# Replacements in a nanobody against a cytidyltransferase-like protein

The target was a cytidyltransferase-like domain-containing protein from Nitrososphaerota.

Target sequence: MVVVFTGGVFDIIHPGHIYTLSSAKNLGDVLVVTVATDKTVKKMKGHAPINDEAKRVELVAALRIVDLALLGSETDMLEVVERVRPDVIALGYDQKHDIDELTLGASSRGLHIKVVRFDTPMPGIKSSKIIKDTKAVEEF

Starting nanobody, numbered sequentially: EVQLVESGGGLVQTGDSLRLSCAASGSISSLATMAWFRQAPGKQRELVARVTGGGSTNYADFAKVRFTISRDTAKQTVYLQMSSLRPEDTAVYYCAVAQPGALYWGQGTQVTVSS

In silico complex, binder last:
């Protein structure tokens, strides 16, 4: 069984989210998605999300490509990873996490996890538009 | 902290019905999703059905007509009612709970459907 783990804010769900979630699902058997807490979003962005955390978790959980959705923690990503114990961590192209740091951090916790970062869904001309659109929702 | 115990599996004949139960020990968040997965020999584990904390349900295509998921929040228990069982439904069925910060799996219950 291959468990794939990915995360995000998912405030206003858009096709970029669907592309990333579908790509993550294709890496394994079970896709587990964490949704950032309201506190985490406010801390990172300086304002509350449009949809509160309970609604955002419910909406993500309703997507057919998502097997399980759960609310993240206010601590770092690796704390949740330790509790989920995934085989793969999937990052969107615009997420700021360092692959080597995540891999080493997981290894230091006794977890052997493959970290994958996806390329932009529309390389070339549309990359700048996707970067602009996703910057508002890129925080974990 | 949370432990999941599945029950209700067994050997049945094609066309039979079976009800699986999964009880959670320890406290479950009101935001928790409870789910059933299955894994046949040599196959990948796949979602059967899930029910969110808000009560929304979702089913795999093979389960939409023949299976019903439900939960009893007071008992912290999720059920899977399976009807019109077929040999291809033979698998180990696993309970899962996804709640804030954590994912828990049960040990599984075997369902075998003879032709």
């Amino acid at each position: 069984m291959v468990v794939v783990f990915t995360g995000g804010v998912f405030d206003i769900i858009h096709p970029g989210h669907i592309y990333t979630l579908s790509s993550a699902k294709n890496l394994g058997d079970v896709l587990v998605v964490t949704v950032a807490t309201d506190k985490t979003v406010k801390k990172m962005k300086g304002h509350a999300p449009i949809n509160d955390e309970a609604k955002r978790v419910e909406l993500v959980a309703a997507l057919r490509i998502v097997d399980l959705a759960l609310l993240g923690s206010e601590t770092d990503m690796l704390e949740v990873v330790e509790r989920v114990r995934p085989d793969v961590i999937a990052l969107g192209y615009d997420q700021k996490h360092d692959i080597d740091e995540l891999t080493l951090g997981a290894s230091s916790r006794g977890l052997h996890i493959k970290v994958v970062r996806f390329d932009t869904p529309m390389p070339g001309i549309k990359s700048s538009k996707i970067i602009k659109d996703t910057k508002a929702v890129e925080e974990f | 902290e949370v432990q999941l115990v599945e029950s209700g599996g067994g050997l049945v004949q094609t066309g039979d019905s079976l009800r699986l139960s999964c009880a959670a020990s320890g406290s479950i968040s009101s935001l928790a999703t409870m789910a059933w997965f299955r894994q046949a020999p040599g196959k990948q584990r796949e979602l059967v059905a899930r029910v969110t904390g808000g009560g929304s349900t979702n089913y795999a295509d093979f389960a939409k007509v023949r299976f019903t998921i439900s939960r009893d929040t007071a008992k912290q228990t999720v059920y899977l009612q399976m009807s019109s069982l077929r040999p291809e439904d033979t698998a180990v069925y696993y309970c899962a709970v996804a709640q804030p910060g954590a994912l828990y799996w049960g040990q599984g219950t075997q369902v075998t459907v003879s032709s």

All structures and effects were derived by comparing computed predictions, and none was measured.

## A35G+G54F+G55N

Given A35G+G54F+G55N, the binder was predicted to bind far worse than the starting design, which served as the first reference. Ala35 in CDR1 had only grazed target Leu68, as Gly54 and Gly55 in CDR2 had grazed target Glu58. The candidate could not be placed reliably on the target. Exchanging glycines can alter backbone flexibility, but no single replacement could be blamed.

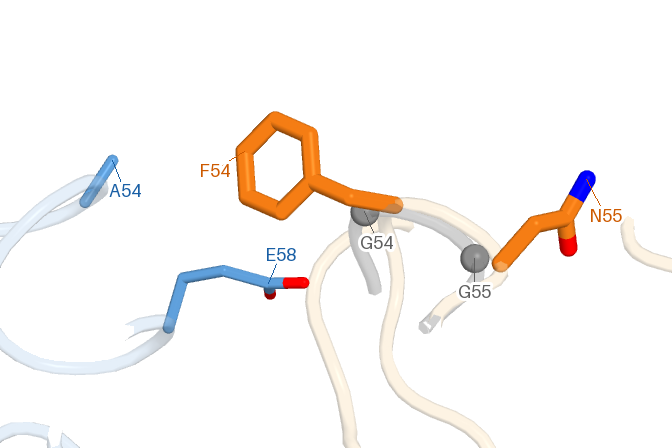
G54F+G55N is laid onto the earlier design's pose beside target Ala54 and Glu58, with old side chains gray, new ones orange and target residues blue. Here and below, any dashes link polar atoms that lie close in one sampled model; the description keeps to bonds found in a majority of the models.

## L103V+Y104F

For the L103V+Y104F candidate, the predicted strength of binding shrank sharply. In the reference's CDR3, Leu103 rested against target Leu68 and Val84, and Tyr104 hydrogen-bonded to target Arg83. Valine has a shorter reach and phenylalanine lacks the hydroxyl, so either loss may have mattered, although no dependable complex emerged to show it.

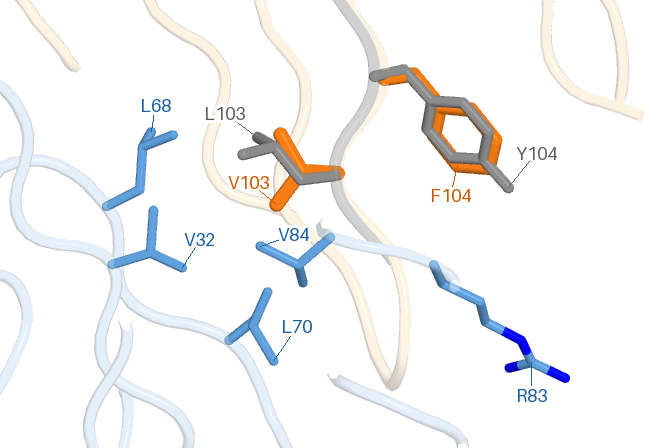
L103V+Y104F is shown with target Leu68, Arg83 and Val84.

## T33N+Y59R

T33N+Y59R was expected to raise affinity, and this candidate became the reference. Thr33 in CDR1 had made only slight contact with target Leu68 and Ala69, whereas Asn33 hydrogen-bonded to the backbone of target Ala69, a strand residue suited to an amide partner. Arg59 in CDR2 merely brushed target Arg64, and binder Leu103 lost its packing against target Leu68. The new hydrogen bond was a plausible cause of the gain, but it was not isolated.

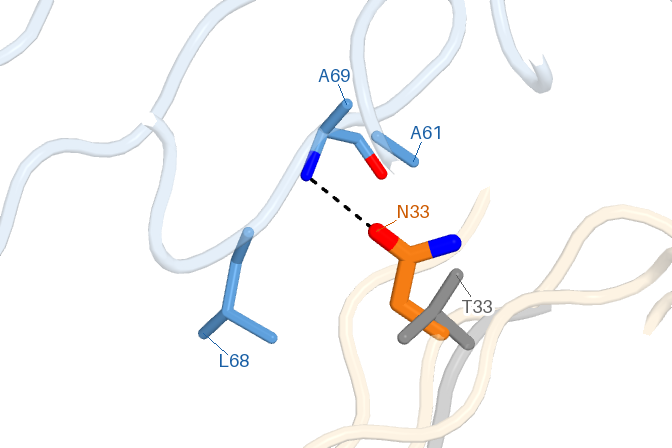
T33N is shown with target Ala61, Leu68 and Ala69.

## R59Y+P100R+G101A

With R59Y+P100R+G101A, the binder was predicted to bind better, and all three replacements were carried forward. The restored Tyr59 had no stable contact. In CDR3, Arg100 kept proline's packing against target Leu71 and added a salt bridge to target Glu74. Ala101 retained the main-chain hydrogen bond to target Leu71 and also packed against target Ser73.

In the framework, Phe37 and Gln44 gained packing against target Met1, and Leu47 against target Asp67, while Gln44 stopped packing against target Asp29. The added charge pair and methyl group may both have helped, but their contributions could not be separated.

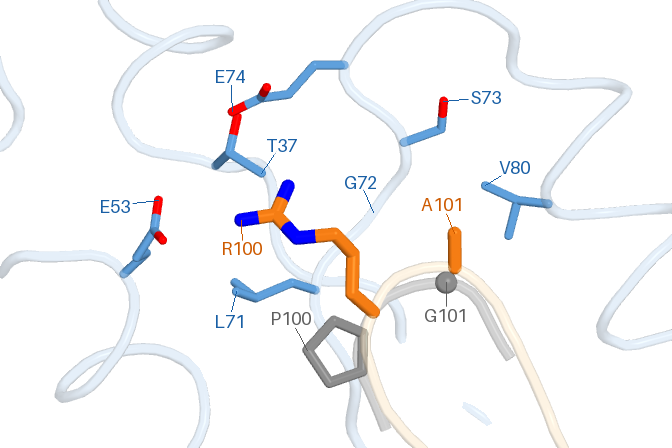
P100R+G101A is shown with target Leu71, Ser73 and Glu74.

## G54F+Y59V+Y104R

For the G54F+Y59V+Y104R candidate, modelled binding weakened. Phe54 kept glycine's backbone hydrogen bond to target Glu58 and added packing against target Ala54 and Glu58, while Val59 made no lasting contact. Arg104 lost tyrosine's hydrogen bond to target Arg83, perhaps because like charges repel. Among other shifts, binder Arg100 gave up packing against target Leu71 and gained a backbone hydrogen bond to target Arg83. The CDR3 losses may have outweighed the new contacts.

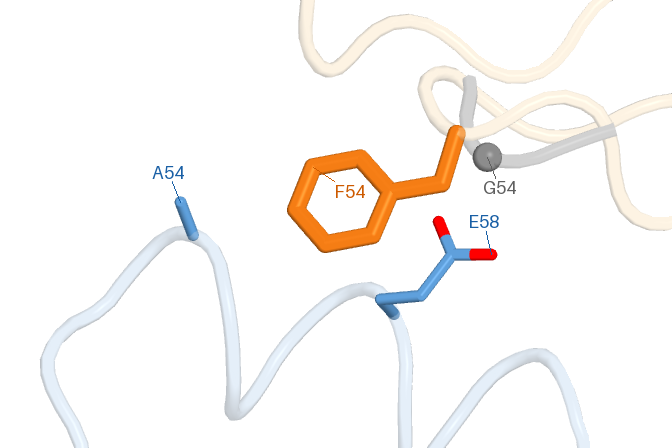
G54F is shown with target Ala54 and Glu58.

## A102S

A102S was expected to leave affinity about intact and was not retained. Serine lay against target Arg83, as alanine had in this CDR3 position. Binder Glu1 lost its salt bridge and Tyr104 its hydrogen bond to that arginine, which suggested that neither link was indispensable.

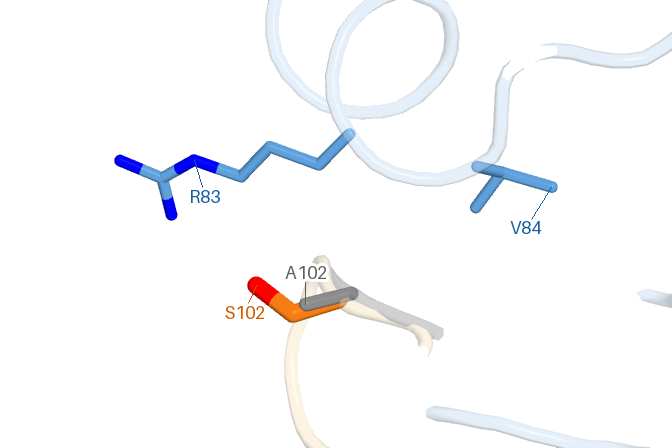
A102S is shown with target Arg83 and Val84.

## Y59L+L103F

Given Y59L+L103F, the binder was predicted to bind far worse, and its position on the target became uncertain. Binder Tyr59 had lacked a stable contact, whereas Leu103 had packed against target Val84 and shared a main-chain hydrogen bond with target Arg83. A bulky ring at position 103 was the likelier cause. Together with the earlier valine candidate, this hinted at a site fitted to leucine, although neither replacement was tested alone.

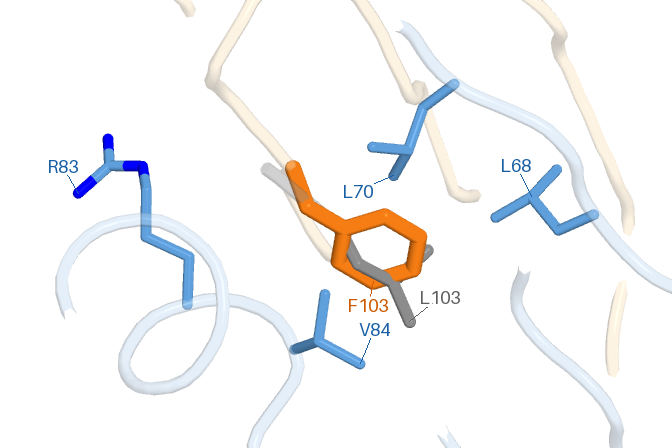
L103F is shown with target Leu68, Leu70, Arg83 and Val84.

## A98V

For the A98V candidate, computed binding strength fell steeply, and no reliable binding geometry was found. Ala98 in CDR3 had sat against Leu68 and Leu70 of the target strand. Valine is also hydrophobic, so the likely difficulty was a lack of room for its two extra methyl groups.

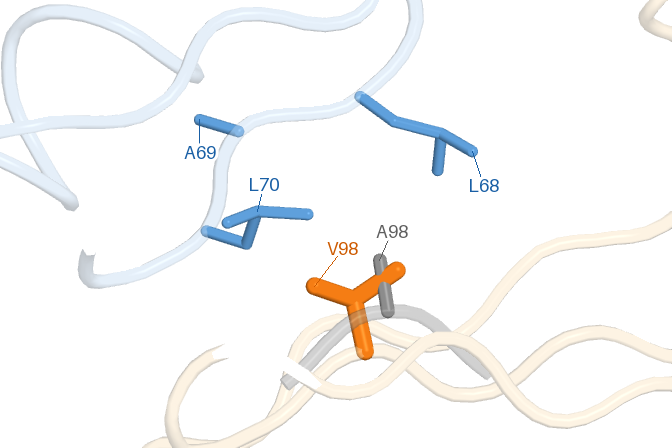
A98V is shown with target Leu68, Ala69 and Leu70.

## N58L

N58L was expected to leave affinity essentially unchanged, and the reference stood. Asn58 in CDR2 had skimmed target Arg64 and Val66, and leucine added only a marginal contact with target Asp67. With so little contact, the position apparently accepted either a polar or a nonpolar side chain.

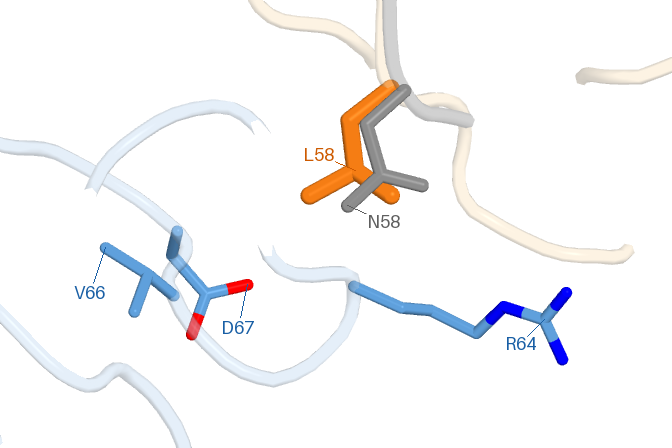
N58L is shown with target Arg64, Val66 and Asp67.

## Y59F

With Y59F, the binder was predicted to bind much as before, so tyrosine was kept. Neither ring made a persistent contact with the target, consistent with a hydroxyl that contributed little.

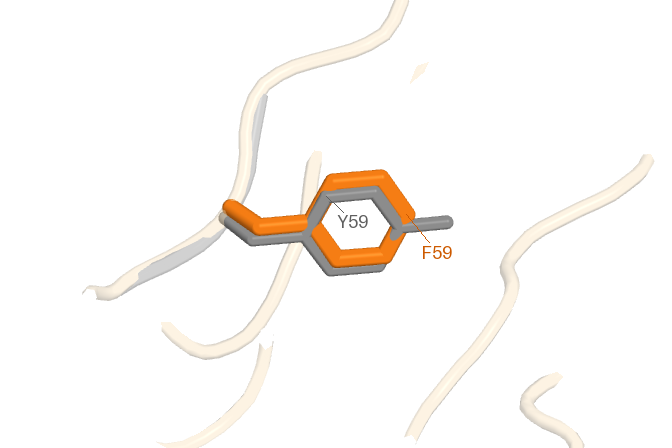
Y59F is shown with no target residue near enough to be drawn.

## A102T

For the A102T candidate, predicted binding strength declined. Threonine still lay against target Arg83, but binder Tyr104 and the Leu103 backbone both lost their hydrogen bonds to that residue. Serine had spared the backbone bond and been tolerated, so threonine's branch may have hurt by displacing the CDR3 main chain. A new hydrogen bond from binder Asn58 to the backbone of target Arg64 evidently did not compensate.

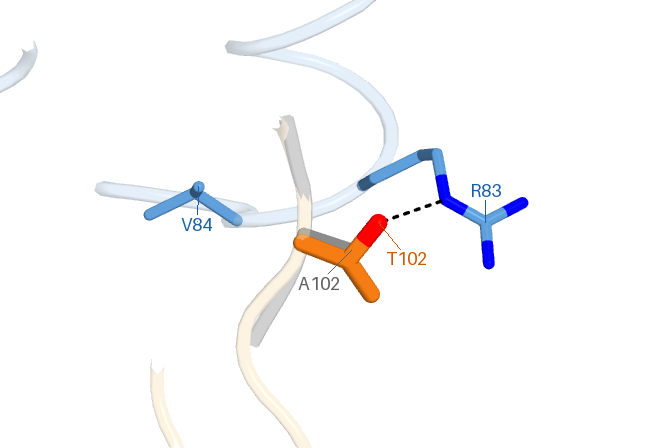
A102T is shown with target Arg83 and Val84.

## T52A+G55N+N58R

T52A+G55N+N58R in CDR2 was expected to lower affinity greatly. Thr52 had hydrogen-bonded to Glu58 and packed against Ala61 on a target helix. Ala52 scarcely reached the latter, and Asn55 made no stable contact. Binder Glu1 also lost its salt bridge to target Arg83, and Gln44 its contacts with target Met1.

Binder Arg58 formed a salt bridge with target Asp67 and hydrogen bonds to the backbone of target Arg64 and Val66, yet these did not rescue the candidate. Removal of the Thr52 hydroxyl was a plausible but unconfirmed cause.

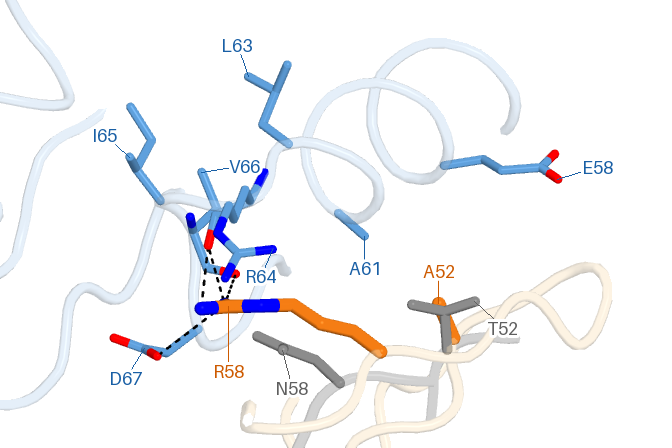
T52A+N58R is shown with target Glu58, Ala61, Arg64, Val66 and Asp67.

## A101V

Given A101V, the binder was predicted to bind about equally well, and alanine stayed. Valine preserved the main-chain bond to target Leu71 and extended the packing from target Ser73 to Glu79 and Val80. There appeared to be room here, but the contacts did not explain why filling it brought no gain.

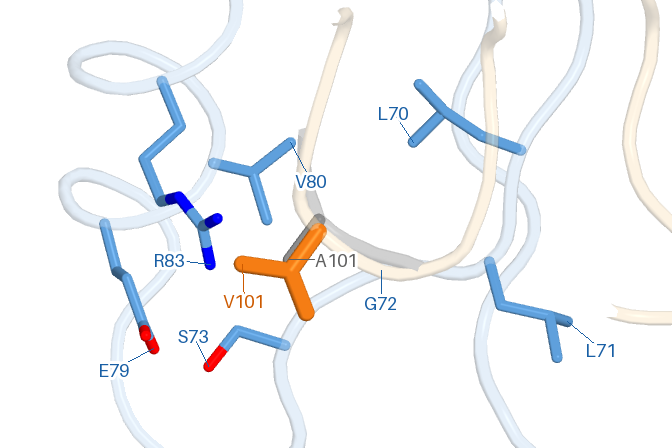
A101V is shown with target Leu71, Ser73, Glu79 and Val80.

## R50F+T52H

For the R50F+T52H candidate, modelled binding weakened drastically, leaving no trustworthy complex. Arg50 in CDR2 had hydrogen-bonded to the backbone of target Ala61, Val66 and Asp67 and packed against target Leu68. A phenyl ring cannot donate such bonds, and histidine may have fitted poorly where Thr52 met target Glu58. Either replacement could have been responsible.

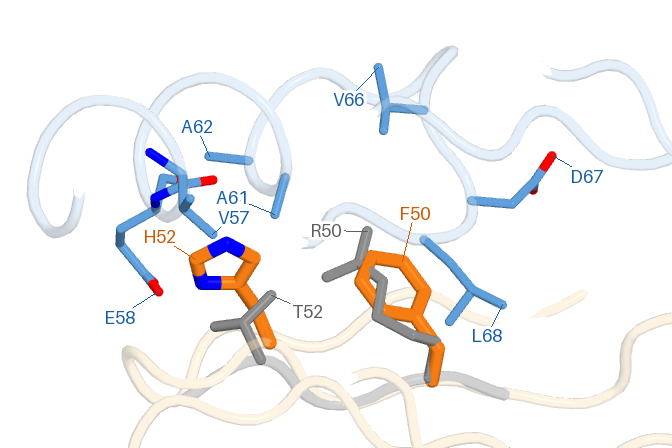
R50F+T52H is laid onto the earlier design's pose beside target Glu58, Ala61, Val66, Asp67 and Leu68.

## R50N

R50N was expected to raise affinity, and this candidate became the reference. The shorter, neutral amide kept the hydrogen bonds to the backbone of target Val66 and Asp67 but gave up arginine's contacts with target Ala61 and Leu68. Binder Asn33 now packed against both of those residues and target Ala69, suggesting that the smaller side chain let CDR1 settle closer. The gain came despite lost framework packing against target Met1 and Asp67.

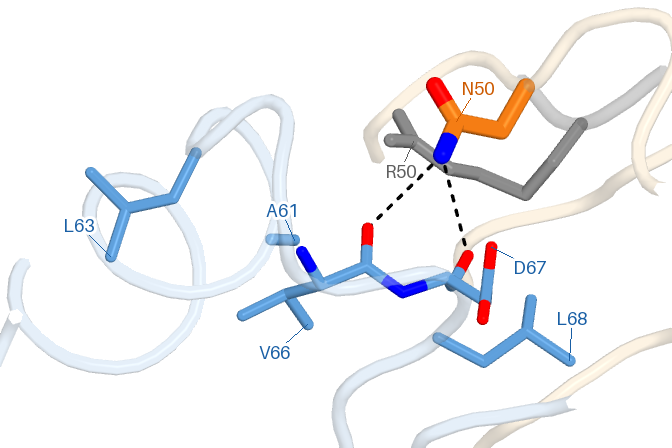
R50N is shown with target Ala61, Val66, Asp67 and Leu68.

## N33V

With N33V, the binder was predicted to bind much like the reference, which was retained. Of asparagine's contacts, valine kept only the packing against target Leu68, losing the hydrogen bond to target Ala69. Binder Ala35, Thr52 and Asn58 also lost some packing. However, binder Leu31 and Leu103 gained packing against target Val57 and Leu68, respectively, and binder Ser56 hydrogen-bonded to target Glu58. These shifts may have offset one another.

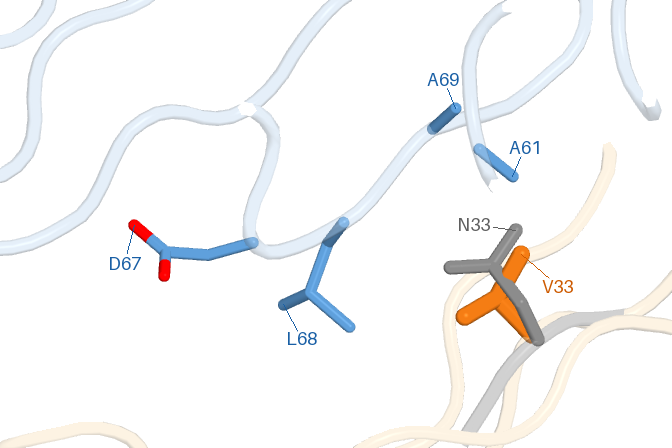
N33V is shown with target Ala61, Leu68 and Ala69.

## T33N+R50N+P100R+G101A

The best design overall carried T33N+R50N+P100R+G101A. It was predicted to bind far better than the starting nanobody, with a confidently modelled interface.

Final sequence: EVQLVESGGGLVQTGDSLRLSCAASGSISSLANMAWFRQAPGKQRELVANVTGGGSTNYADFAKVRFTISRDTAKQTVYLQMSSLRPEDTAVYYCAVAQRAALYWGQGTQVTVSS

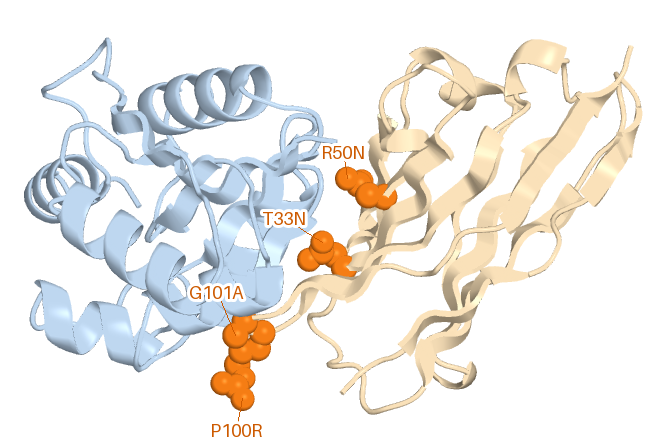
The whole final complex is shown with the target pale blue, the binder pale orange and the side chains of T33N+R50N+P100R+G101A as orange spheres.

## What the predictions favored

The predictions favored compact side chains along target residues 66–71, with hydrogen bonds to the target backbone from binder Asn50, Asn33 and the Ala101 main chain. Asparagine outperformed arginine at position 50, while valine served about equally well at 33 and 101. Binder Arg100 packed against target Leu71, but its salt bridge to target Glu74 was not among the final contacts, so a need for positive charge was not established.

Around this stretch, the favored binder kept a small Ala98 against target Leu68 and Leu70, an aliphatic Leu103 against target Val84, and a hydrogen-bonding Thr52 at target Glu58. Binder Tyr104 and an alanine or serine at 102 suited the region around target Arg83. In the framework, Phe37 packed against target Val30, Asp67 and Leu68, and Asp61 paired with target Arg64, although neither was varied.

The clearest replacements to avoid were the branched side chains valine at 98 and threonine at 102. Changes at binder positions 52, 54, 55, 103 and 104 were also disfavored, but only in combinations, so their individual costs remained uncertain.